Biochemist: The target is a YkgJ family cysteine cluster protein from Eubacteriales, and the binder is a 70-residue minibinder.

Target: MNSELKYKKLYKKVWGKLENITPLSFDCGQLCNAKCCTGTDNNGMLLFPGEEYLYAGKGWCSVKDTNIVLSDGYVIKLLVCGGECPRNERPLSCRIFPLIPYLNEYSRVEFRLDPRSFGICPITRDPVKYPVEEVFIDRLYEVFPPLLKDGKVVEFIEILSEQYDGLMDIFRKISGD

Starting binder: GIRIFRDEDGNIRATVEDDKKYLVITPNGQALAEDEDGEELDEEEYEEVFEKLKEHLKEYKDYFKIFLDN

Predicted complex (target, then binder):
């Protein structure tokens, strides 16, 4: 099976498992006005490796190269849209927002709050009022194992984790911890 | 407010809303500061950006802790 067919099947299955579930007990997209995918010059969502194959020929979005290059030369892509993304074509990063995968010190994937959600997502501004539903986190643990069999996906998560750690170091200094 | 977003190069940027200077976290986790034209700022200007962010984050102190504890 060629890489395009492999990734299309992989991500369509993953997308389907996340289609009718959200981090809150209600549709949190209404609270954040779908800002996870929007922006003028600096916004977009990173695509997981191979996810770009699902966007070929789509007129509502652009796929751009980032400066993030994996060890085998694969360039991580950024999906940018004009403020509206068809719900059934939302990238994985948007479907799991405000959570991101994080590779912990035991080489296991956890789900952490994405720092980019600060100032955007009500979950991170008022976590007592809007806690992430445990059933959503459980679904992520069900969904991710097939993805983690792909070496590019694991390396991508590793890079996200390093970037997360760098930002968290700054946050600790700012907060006085 | 504070804006935290991803730029087209894959960095994470943080800035005070309407400011023209940015804290930048590179993909390998290193921190630096840049102006709106992408020019790297010196150490004194970095500290200015950092302190400005710190001042504006005081009102979000309790929410901020959820990132640090997870």
């Amino acid at each position: 099976m060629n890489s395009e067919l492999k990734y299309k099947k992989l991500y369509k299955k993953v997308w389907g498992k996340l289609e009718n579930i959200t981090p809150l007990s209600f549709d949190c997209g209404q609270l954040c006005n779908a800002k996870c995918c929007t922006g003028t010059d600096n916004n977009g969502m990173l695509l997981f490796p191979g996810e770009e194959y699902l966007y070929a020929g789509k007129g509502w979005c652009s796929v751009k190269d980032t400066n993030i290059v994996l060890s085998d030369g694969y360039v991580i892509k950024l999906l940018v849209c004009g403020g509206e993304c068809p719900r059934n074509e939302r990238p994985l990063s948007c479907r799991i927002f405000p959570l991101i995968p994080y590779l912990n010190e035991y080489s296991r994937v956890e789900f952490r709050l994405d720092p980019r959600s600060f100032g955007i997502c009500p979950i991170t501004r008022d976590p007592v009022k809007y806690p992430v539903e445990e059933v959503f986190i459980d679904r992520l643990y069900e969904v991710f194992p097939p993805l983690l069999k792909d070496g590019k996906v694991v390396e991508f998560i590793e890079i996200l984790s390093e970037q997360y750690d760098g930002l968290m170091d700054i946050f600790r200094k700012i907060s006085g911890d | 407010g504070i804006r935290i977003f991803r730029d087209e190069d894959g960095n994470i940027r943080a800035t005070v809303e309407d400011d023209k200077k940015y804290l930048v976290i590179t993909p390998n986790g290193q921190a630096l500061a840049e102006d709106e034209d992408g020019e790297e700022l010196d150490e004194e200007e970095y500290e200015e950006v950092f302190e400005k962010l710190k001042e504006h984050l005081k009102e979000y102190k309790d929410y901020f802790k959820i990132f640090l504890d997870n």

Where do they meet?

Structural biologist: The site includes the target's helix from Gln163 to Ser175, a patch around Phe118, and an edge around Lys64 and Asn67. The binder covers it with strands, loops and two helices. All structures and binding changes here are computational predictions, not measurements. Each trial is compared with the baseline, the best design so far.

Biochemist: The first trial combines E8Q, N11T, T26P and P27T. What happens?

Structural biologist: In the binder's loops, Glu8 forms a salt bridge with target Lys64 and touches Leu78, while Pro27 rests on target Ile68. Strand residues Asn11 and Thr26 graze target Gln163. Predicted binding is essentially unchanged, so the baseline stays. Gln8 lies against Lys64 without the charge pairing, and Thr27 reaches target Ile68 and Ile159. Gains and losses may cancel.

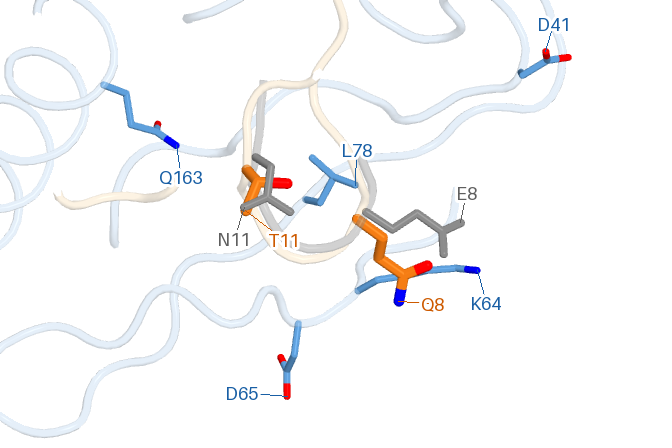
E8Q and N11T near target Lys64, Leu78 and Gln163, with old side chains gray, new ones orange and target residues blue. The close-ups each come from a single predicted structure, whose polar contacts are dashed; a bond that most other predictions lack is treated as absent in the text.

Biochemist: What about I25Q with P27I?

Structural biologist: Ile25, on the binder's third strand, sits against target Gly166 and Leu167, its backbone hydrogen-bonded to Gln163. Pro27 touches target Ile68. The pair underperforms badly in silico. Ile27 keeps that contact, but Gln25 loses Leu167, and binder Leu23 leaves target Ile170. A polar amide probably suits this nonpolar surface poorly.

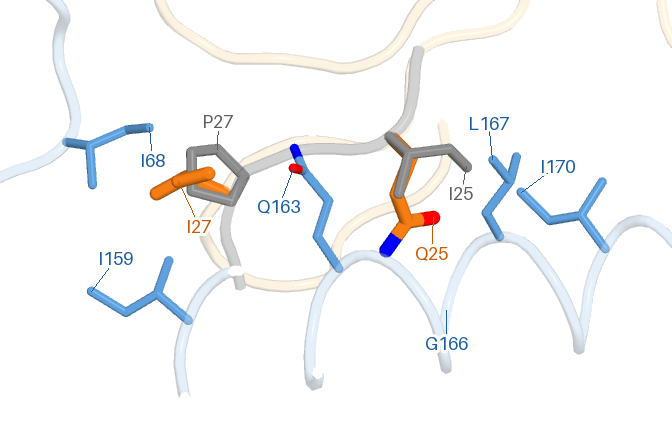
I25Q and P27I with target Ile68, Gln163, Gly166, Leu167 and Ile170.

Biochemist: How do E8D, G29F, Y63E and F64Y fare?

Structural biologist: Glu8 pairs with target Lys64, and Gly29, on the fourth strand, skims the target helix. On the binder's second helix, Tyr63 contacts target Arg125, and Phe64 meets target Phe118, Phe171 and Ser175. Predicted binding is far weaker. No reliable placement emerges, so contacts cannot explain it, though crowding at position 29 or a buried hydroxyl at 64 is conceivable.

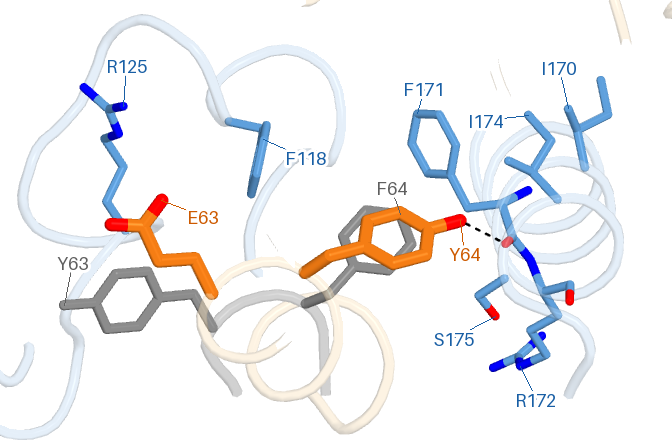
F64Y and Y63E with target Phe118, Arg125, Phe171 and Ser175.

Biochemist: And I25Y with K61Q?

Structural biologist: Ile25 lies over target Gly166 and Leu167, while Lys61, on the second helix, just brushes target Ser175. This variant greatly underperforms the baseline in silico. Gln61 hydrogen-bonds to the Ser175 backbone, but Tyr25 gives up Leu167 and the backbone hydrogen bond to target Gln163. The ring may be too bulky for the strand to settle.

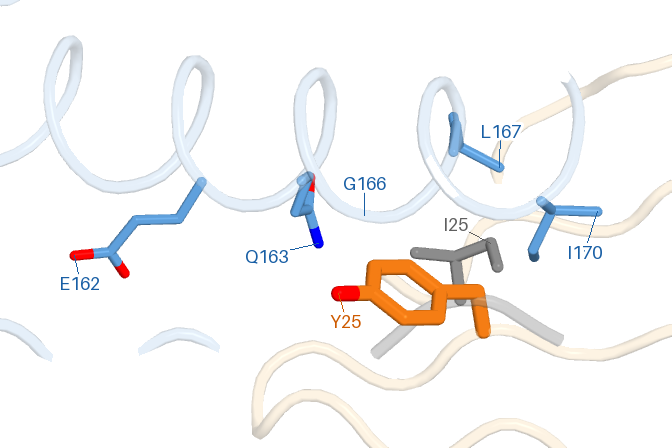
I25Y with target Gln163, Gly166, Leu167 and Ile170.

Biochemist: What do F64L and K65R do?

Structural biologist: Phe64 sits among target Phe118, Phe171 and Ser175, and its helix neighbor Lys65 has no lasting contact. Predicted binding is stronger, and both replacements enter the baseline. Leu64 keeps those partners and adds target Ile174. Arg65 forms a salt bridge with target Asp177 and a hydrogen bond to the Ser175 backbone. Either a better nonpolar fit or the charge pairing could be responsible.

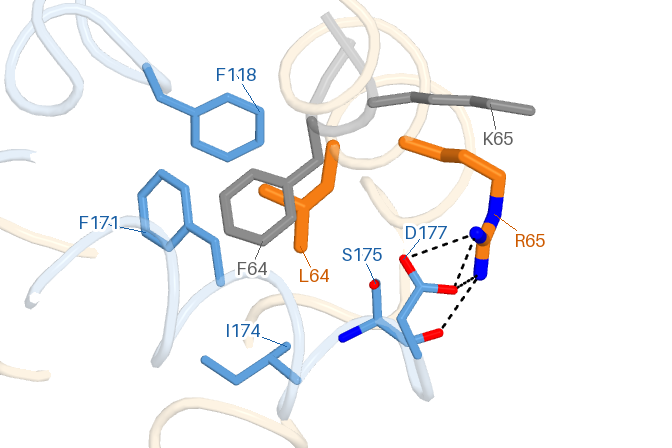
F64L and K65R with target Phe118, Phe171, Ile174, Ser175 and Asp177.

Biochemist: How about N11T and A31M?

Structural biologist: Both are strand positions at the fringe, Asn11 near target Gln163 and Ala31 near target Ile170. The result is much weaker predicted binding, with no dependable pose to interpret. Since N11T appeared in the neutral first trial, crowding by methionine is the likelier cause, although it is not isolated.

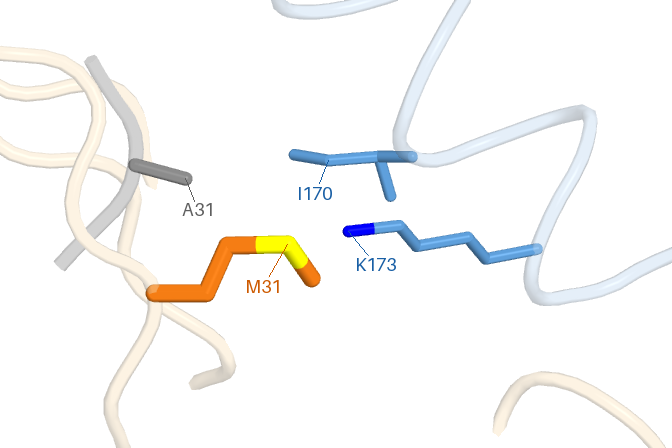
A31M with target Ile170 and Lys173.

Biochemist: What comes of E8F with Y60E?

Structural biologist: These are loop positions, Glu8 paired with target Lys64 and Tyr60 leaning on target Phe118. The variant outperforms the baseline in silico, and both replacements carry forward. Phe8 settles against target Asn43 and Leu78, while Glu60 forms a salt bridge with target Arg125. One loop trades charge for packing and the other does the reverse, and either may better match its surroundings.

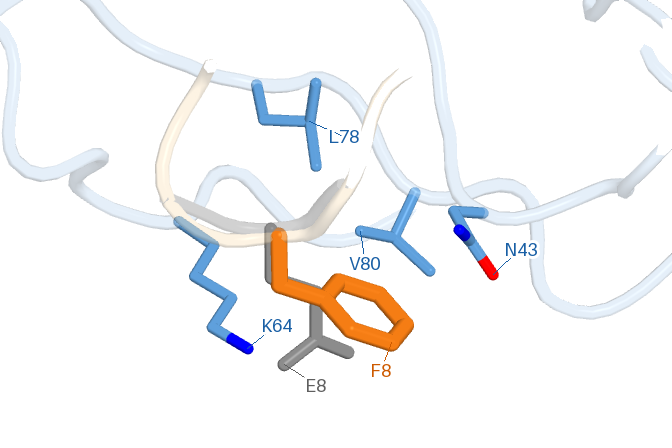
E8F with target Asn43, Lys64, Leu78 and Val80.

Biochemist: And D7G with L68P?

Structural biologist: Asp7, on the first strand, hardly reaches target Asn43. Leu68, on the second helix, contacts target Met168, Phe171 and Arg172. Binding is predicted to be weaker. Gly7 remains peripheral, Pro68 only grazes target Arg172 and Ser175, and binder Leu64 loses target Phe118. Proline lacks leucine's reach and a backbone hydrogen-bond donor, so it plausibly harms both packing and helix.

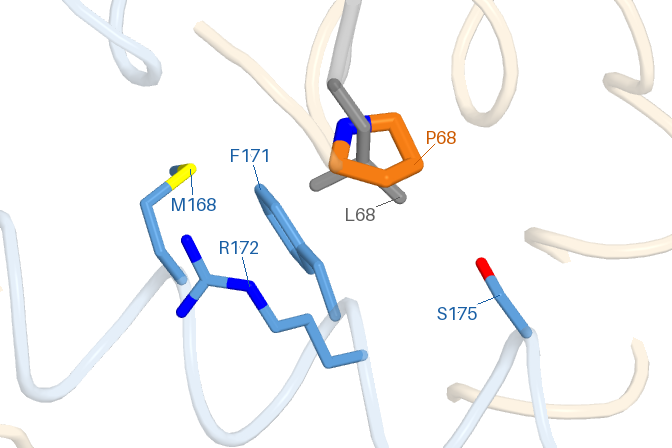
L68P with target Met168, Phe171, Arg172 and Ser175.

Biochemist: What about F50V and L64T?

Structural biologist: Phe50, on the first helix, covers target Lys173 and Ile174, and Leu64 nestles among target Phe118, Phe171, Ile174 and Ser175. In silico, the pair underperforms. Val50 retains only Ile174, and Thr64 has just a glancing contact with Ser175. The smaller side chains probably leave this hydrophobic patch underfilled.

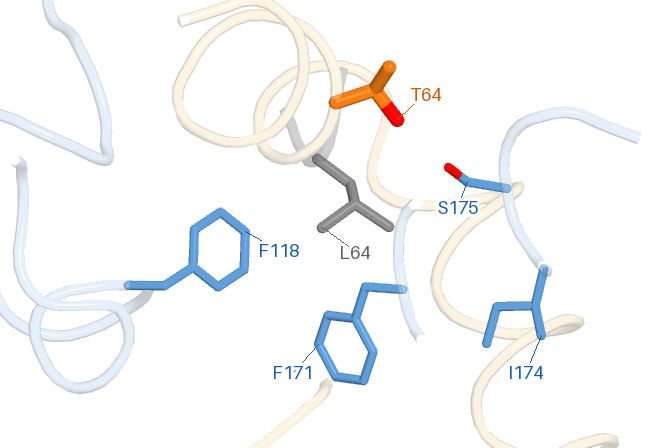
L64T with target Phe118, Phe171, Ile174 and Ser175.

Biochemist: The next trial has G10L, I25L, P27S and L53F. How does it compare?

Structural biologist: The backbones of Gly10 and Ile25 hydrogen-bond to target Gln163, Pro27 meets target Ile68, and Leu53, on the first helix, skims target Ile174. Predicted binding is much weaker. The binder shifts, putting Leu10, Leu25 and Phe53 against target Leu46, Ile170 and Ile174 respectively, while Ser27 leaves Ile68. Those backbone bonds vanish, suggesting that new packing cannot make up for displaced strands.

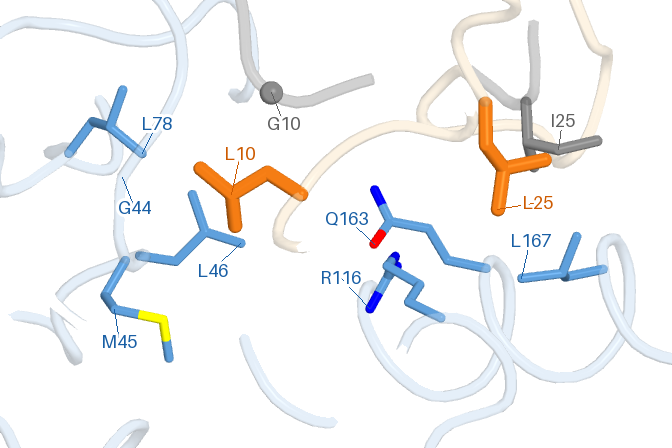
I25L and G10L with target Leu46, Gln163 and Leu167.

Biochemist: What happens with A14I and F50L?

Structural biologist: Ala14, on the second strand, has no consistent partner, while Phe50 covers target Lys173 and Ile174. The variant is about level in silico and is not kept. Leu50 loses Ile174, but binder Leu53 picks it up, and binder Ile14 and Ile12 reach target Leu167. The added packing may offset the missing ring.

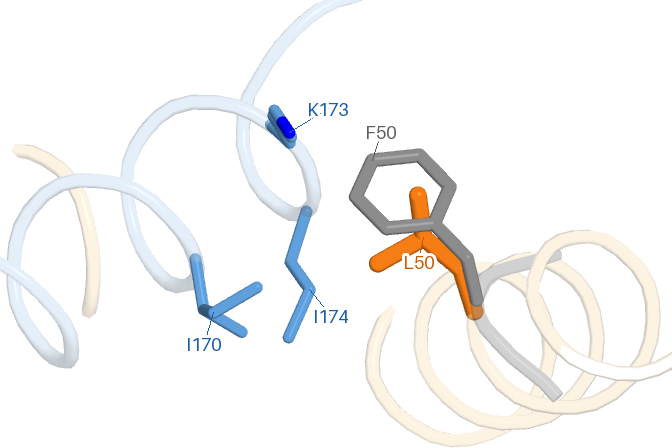
F50L with target Ile170, Lys173 and Ile174.

Biochemist: And R6W with F50I?

Structural biologist: Arg6, on the first strand, touches target Leu46 and hydrogen-bonds to Asn43 and Gln163, but sits near the target's similarly charged Arg116. Phe50 again covers Lys173 and Ile174. Predicted binding comes out weaker. Trp6 spreads across target Leu46, Ile100, Arg116, Leu160 and Gln163, yet binder Arg3 loses its salt bridge to target Asp41, and Ile50 loses Lys173. Such losses may outweigh tryptophan's broader contact.

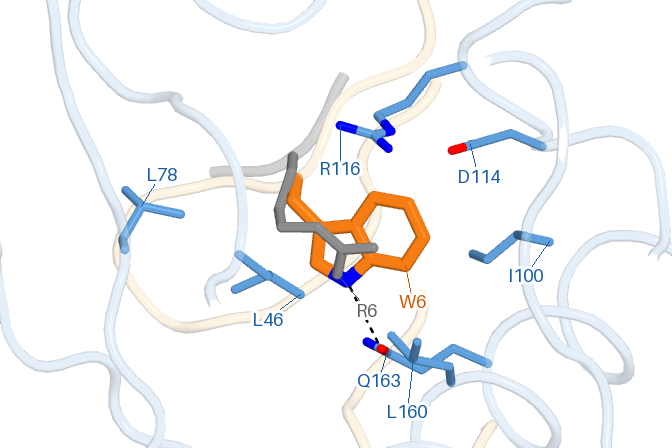
R6W with target Leu46, Ile100, Arg116, Leu160 and Gln163.

Biochemist: How do I4S and K54Q fare?

Structural biologist: Ile4, on the first strand, presses against target Arg116 and Phe171, and Lys54, on the first helix, against target Ile174. They are replaced at a large cost, with far weaker predicted binding. Gln54 keeps its partner and adds a hydrogen bond, whereas Ser4 retains only a backbone bond to target Thr40. Lost hydrophobic packing at position 4 seems the likelier reason.

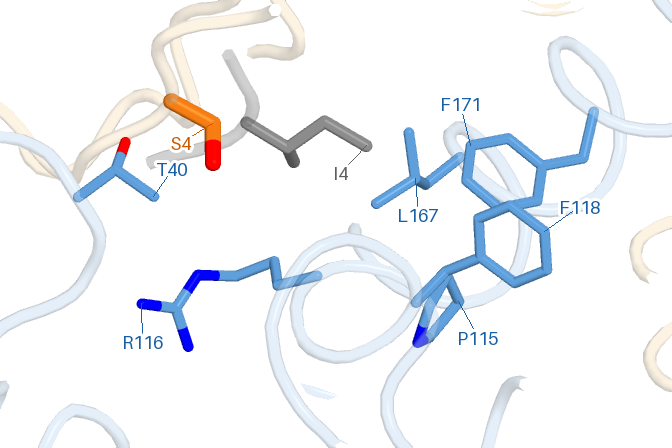
I4S with target Thr40, Arg116 and Phe171.

Biochemist: What about D9T with Y63E?

Structural biologist: Loop residue Asp9 hydrogen-bonds to target Asn67 through backbone and side chain, and Tyr63 rests on target Phe118 and Arg125. Predicted binding hardly moves, leaving the baseline in place. Thr9 preserves the backbone pairing, and Glu63 still touches Phe118. Neither original side chain appears essential here.

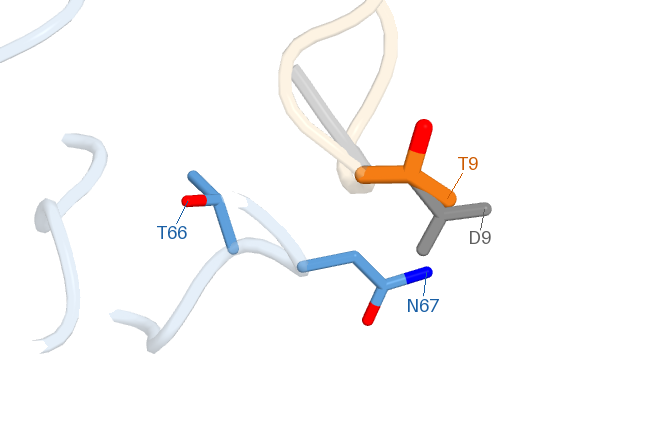
D9T with target Thr66 and Asn67.

Biochemist: What do I25L and L64P do together?

Structural biologist: Ile25 contacts target Gln163, Gly166 and Leu167, and Leu64 fills the patch around target Phe171. The variant underperforms by a wide margin in silico. Its placement is too uncertain to assign contacts. Proline may distort the second helix, and leucine's different branching may fit position 25 poorly.

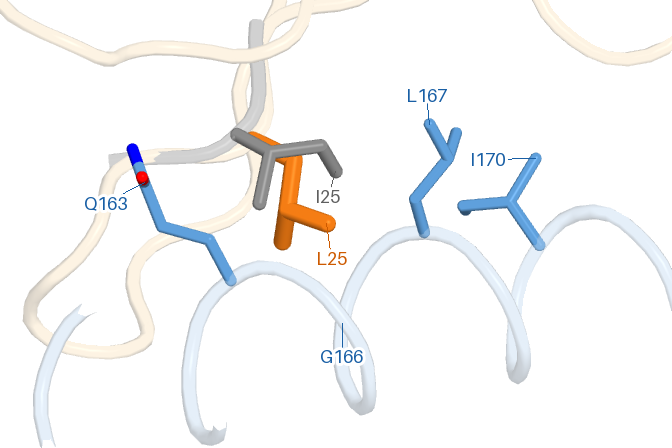
I25L, with the variant laid onto the earlier design's pose, beside target Gln163, Gly166, Leu167 and Ile170.

Biochemist: And R65V with F67D?

Structural biologist: In this baseline Arg65 only brushes target Ser175, whereas Phe67, on the same helix, is surrounded by target Leu113, Pro115, Phe118, Thr124, Met168 and Phe171. Predicted binding is far weaker. The binder moves, with Val65 meeting target Tyr164 and Met168, and Asp67 pairing with target Arg112 near the negatively charged Glu110. A carboxylate probably cannot occupy the ring's largely nonpolar pocket.

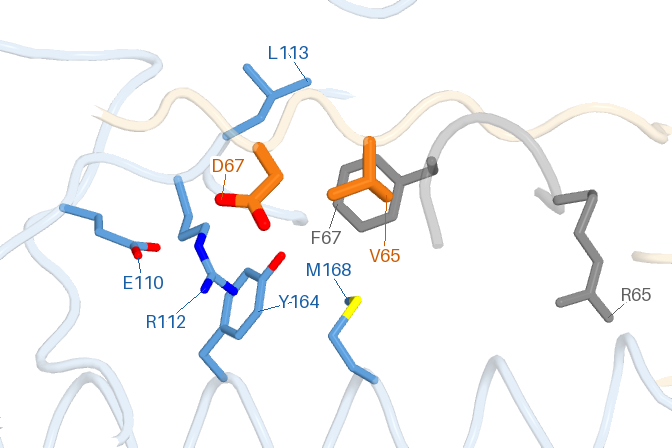
F67D and R65V, with the old binder laid onto the new pose, beside target Glu110, Arg112, Tyr164 and Met168.

Biochemist: What comes of R6Q, T26K, P27A and L68I?

Structural biologist: Arg6 lies on target Leu46 near Arg116, Thr26 grazes target Gln163, Pro27 touches target Ile68, and Leu68 meets target Met168, Phe171 and Arg172. This combination outperforms in silico and becomes the baseline. Gln6 keeps Leu46 and hydrogen-bonds to Arg116. Lys26 and Ala27 match their predecessors' contacts, and the binder's new Ile68 retains Phe171 and Arg172. Relief of charge repulsion is a plausible reason, but no replacement is isolated.

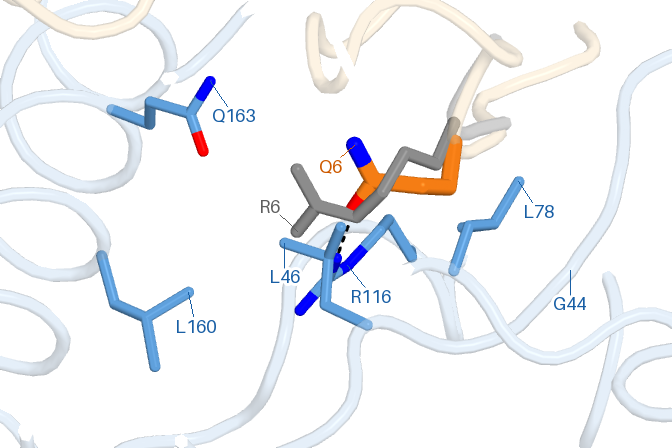
R6Q with target Leu46, Arg116 and Gln163.

Biochemist: Which design is best overall?

Structural biologist: That one, carrying R6Q, E8F, T26K, P27A, Y60E, F64L, K65R and L68I. Its predicted binding is far stronger than the starting binder's, and its interface is modelled with confidence.

Final binder: GIRIFQDFDGNIRATVEDDKKYLVIKANGQALAEDEDGEELDEEEYEEVFEKLKEHLKEEKDYLRIFIDN

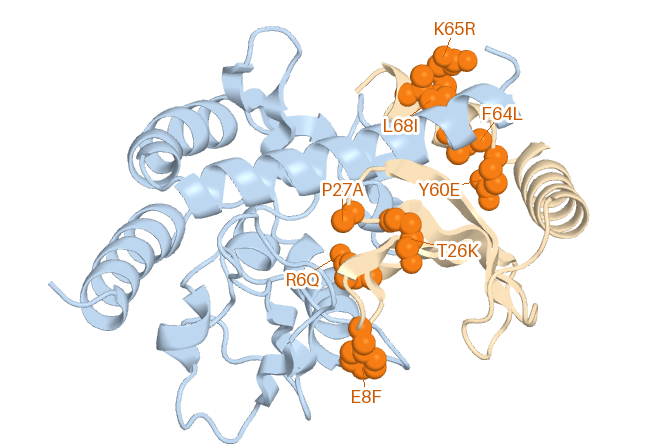
The whole final complex, with the target pale blue, the binder pale orange and side chains that differ from the start as orange spheres.

Biochemist: So what does this target want from a binder?

Structural biologist: The predictions favor hydrophobic cover around target Phe118, Phe171 and Ile174, supplied by binder Ile4, Phe50, Leu57, Leu64, Phe67 and Ile68. They also favor isoleucine at binder position 25 against target Gly166 and Leu167, with backbone hydrogen bonds from binder Gly10 to target Gln163 and from binder position 9 to target Asn67.

Around that core, the favored binder has a neutral polar residue at 6 beside target Arg116, an aromatic ring at 8 over target Leu78 and Val80, and complementary charges, with Arg3 facing target Asp41 and Glu60 facing target Arg125.

Because the replacements come in groups, individual preferences remain inferences. Still, the predictions argue against small polar or charged side chains at binder positions 4, 64 and 67, proline at 64 or 68, replacing Ile25, and added bulk at 10, 29 or 31.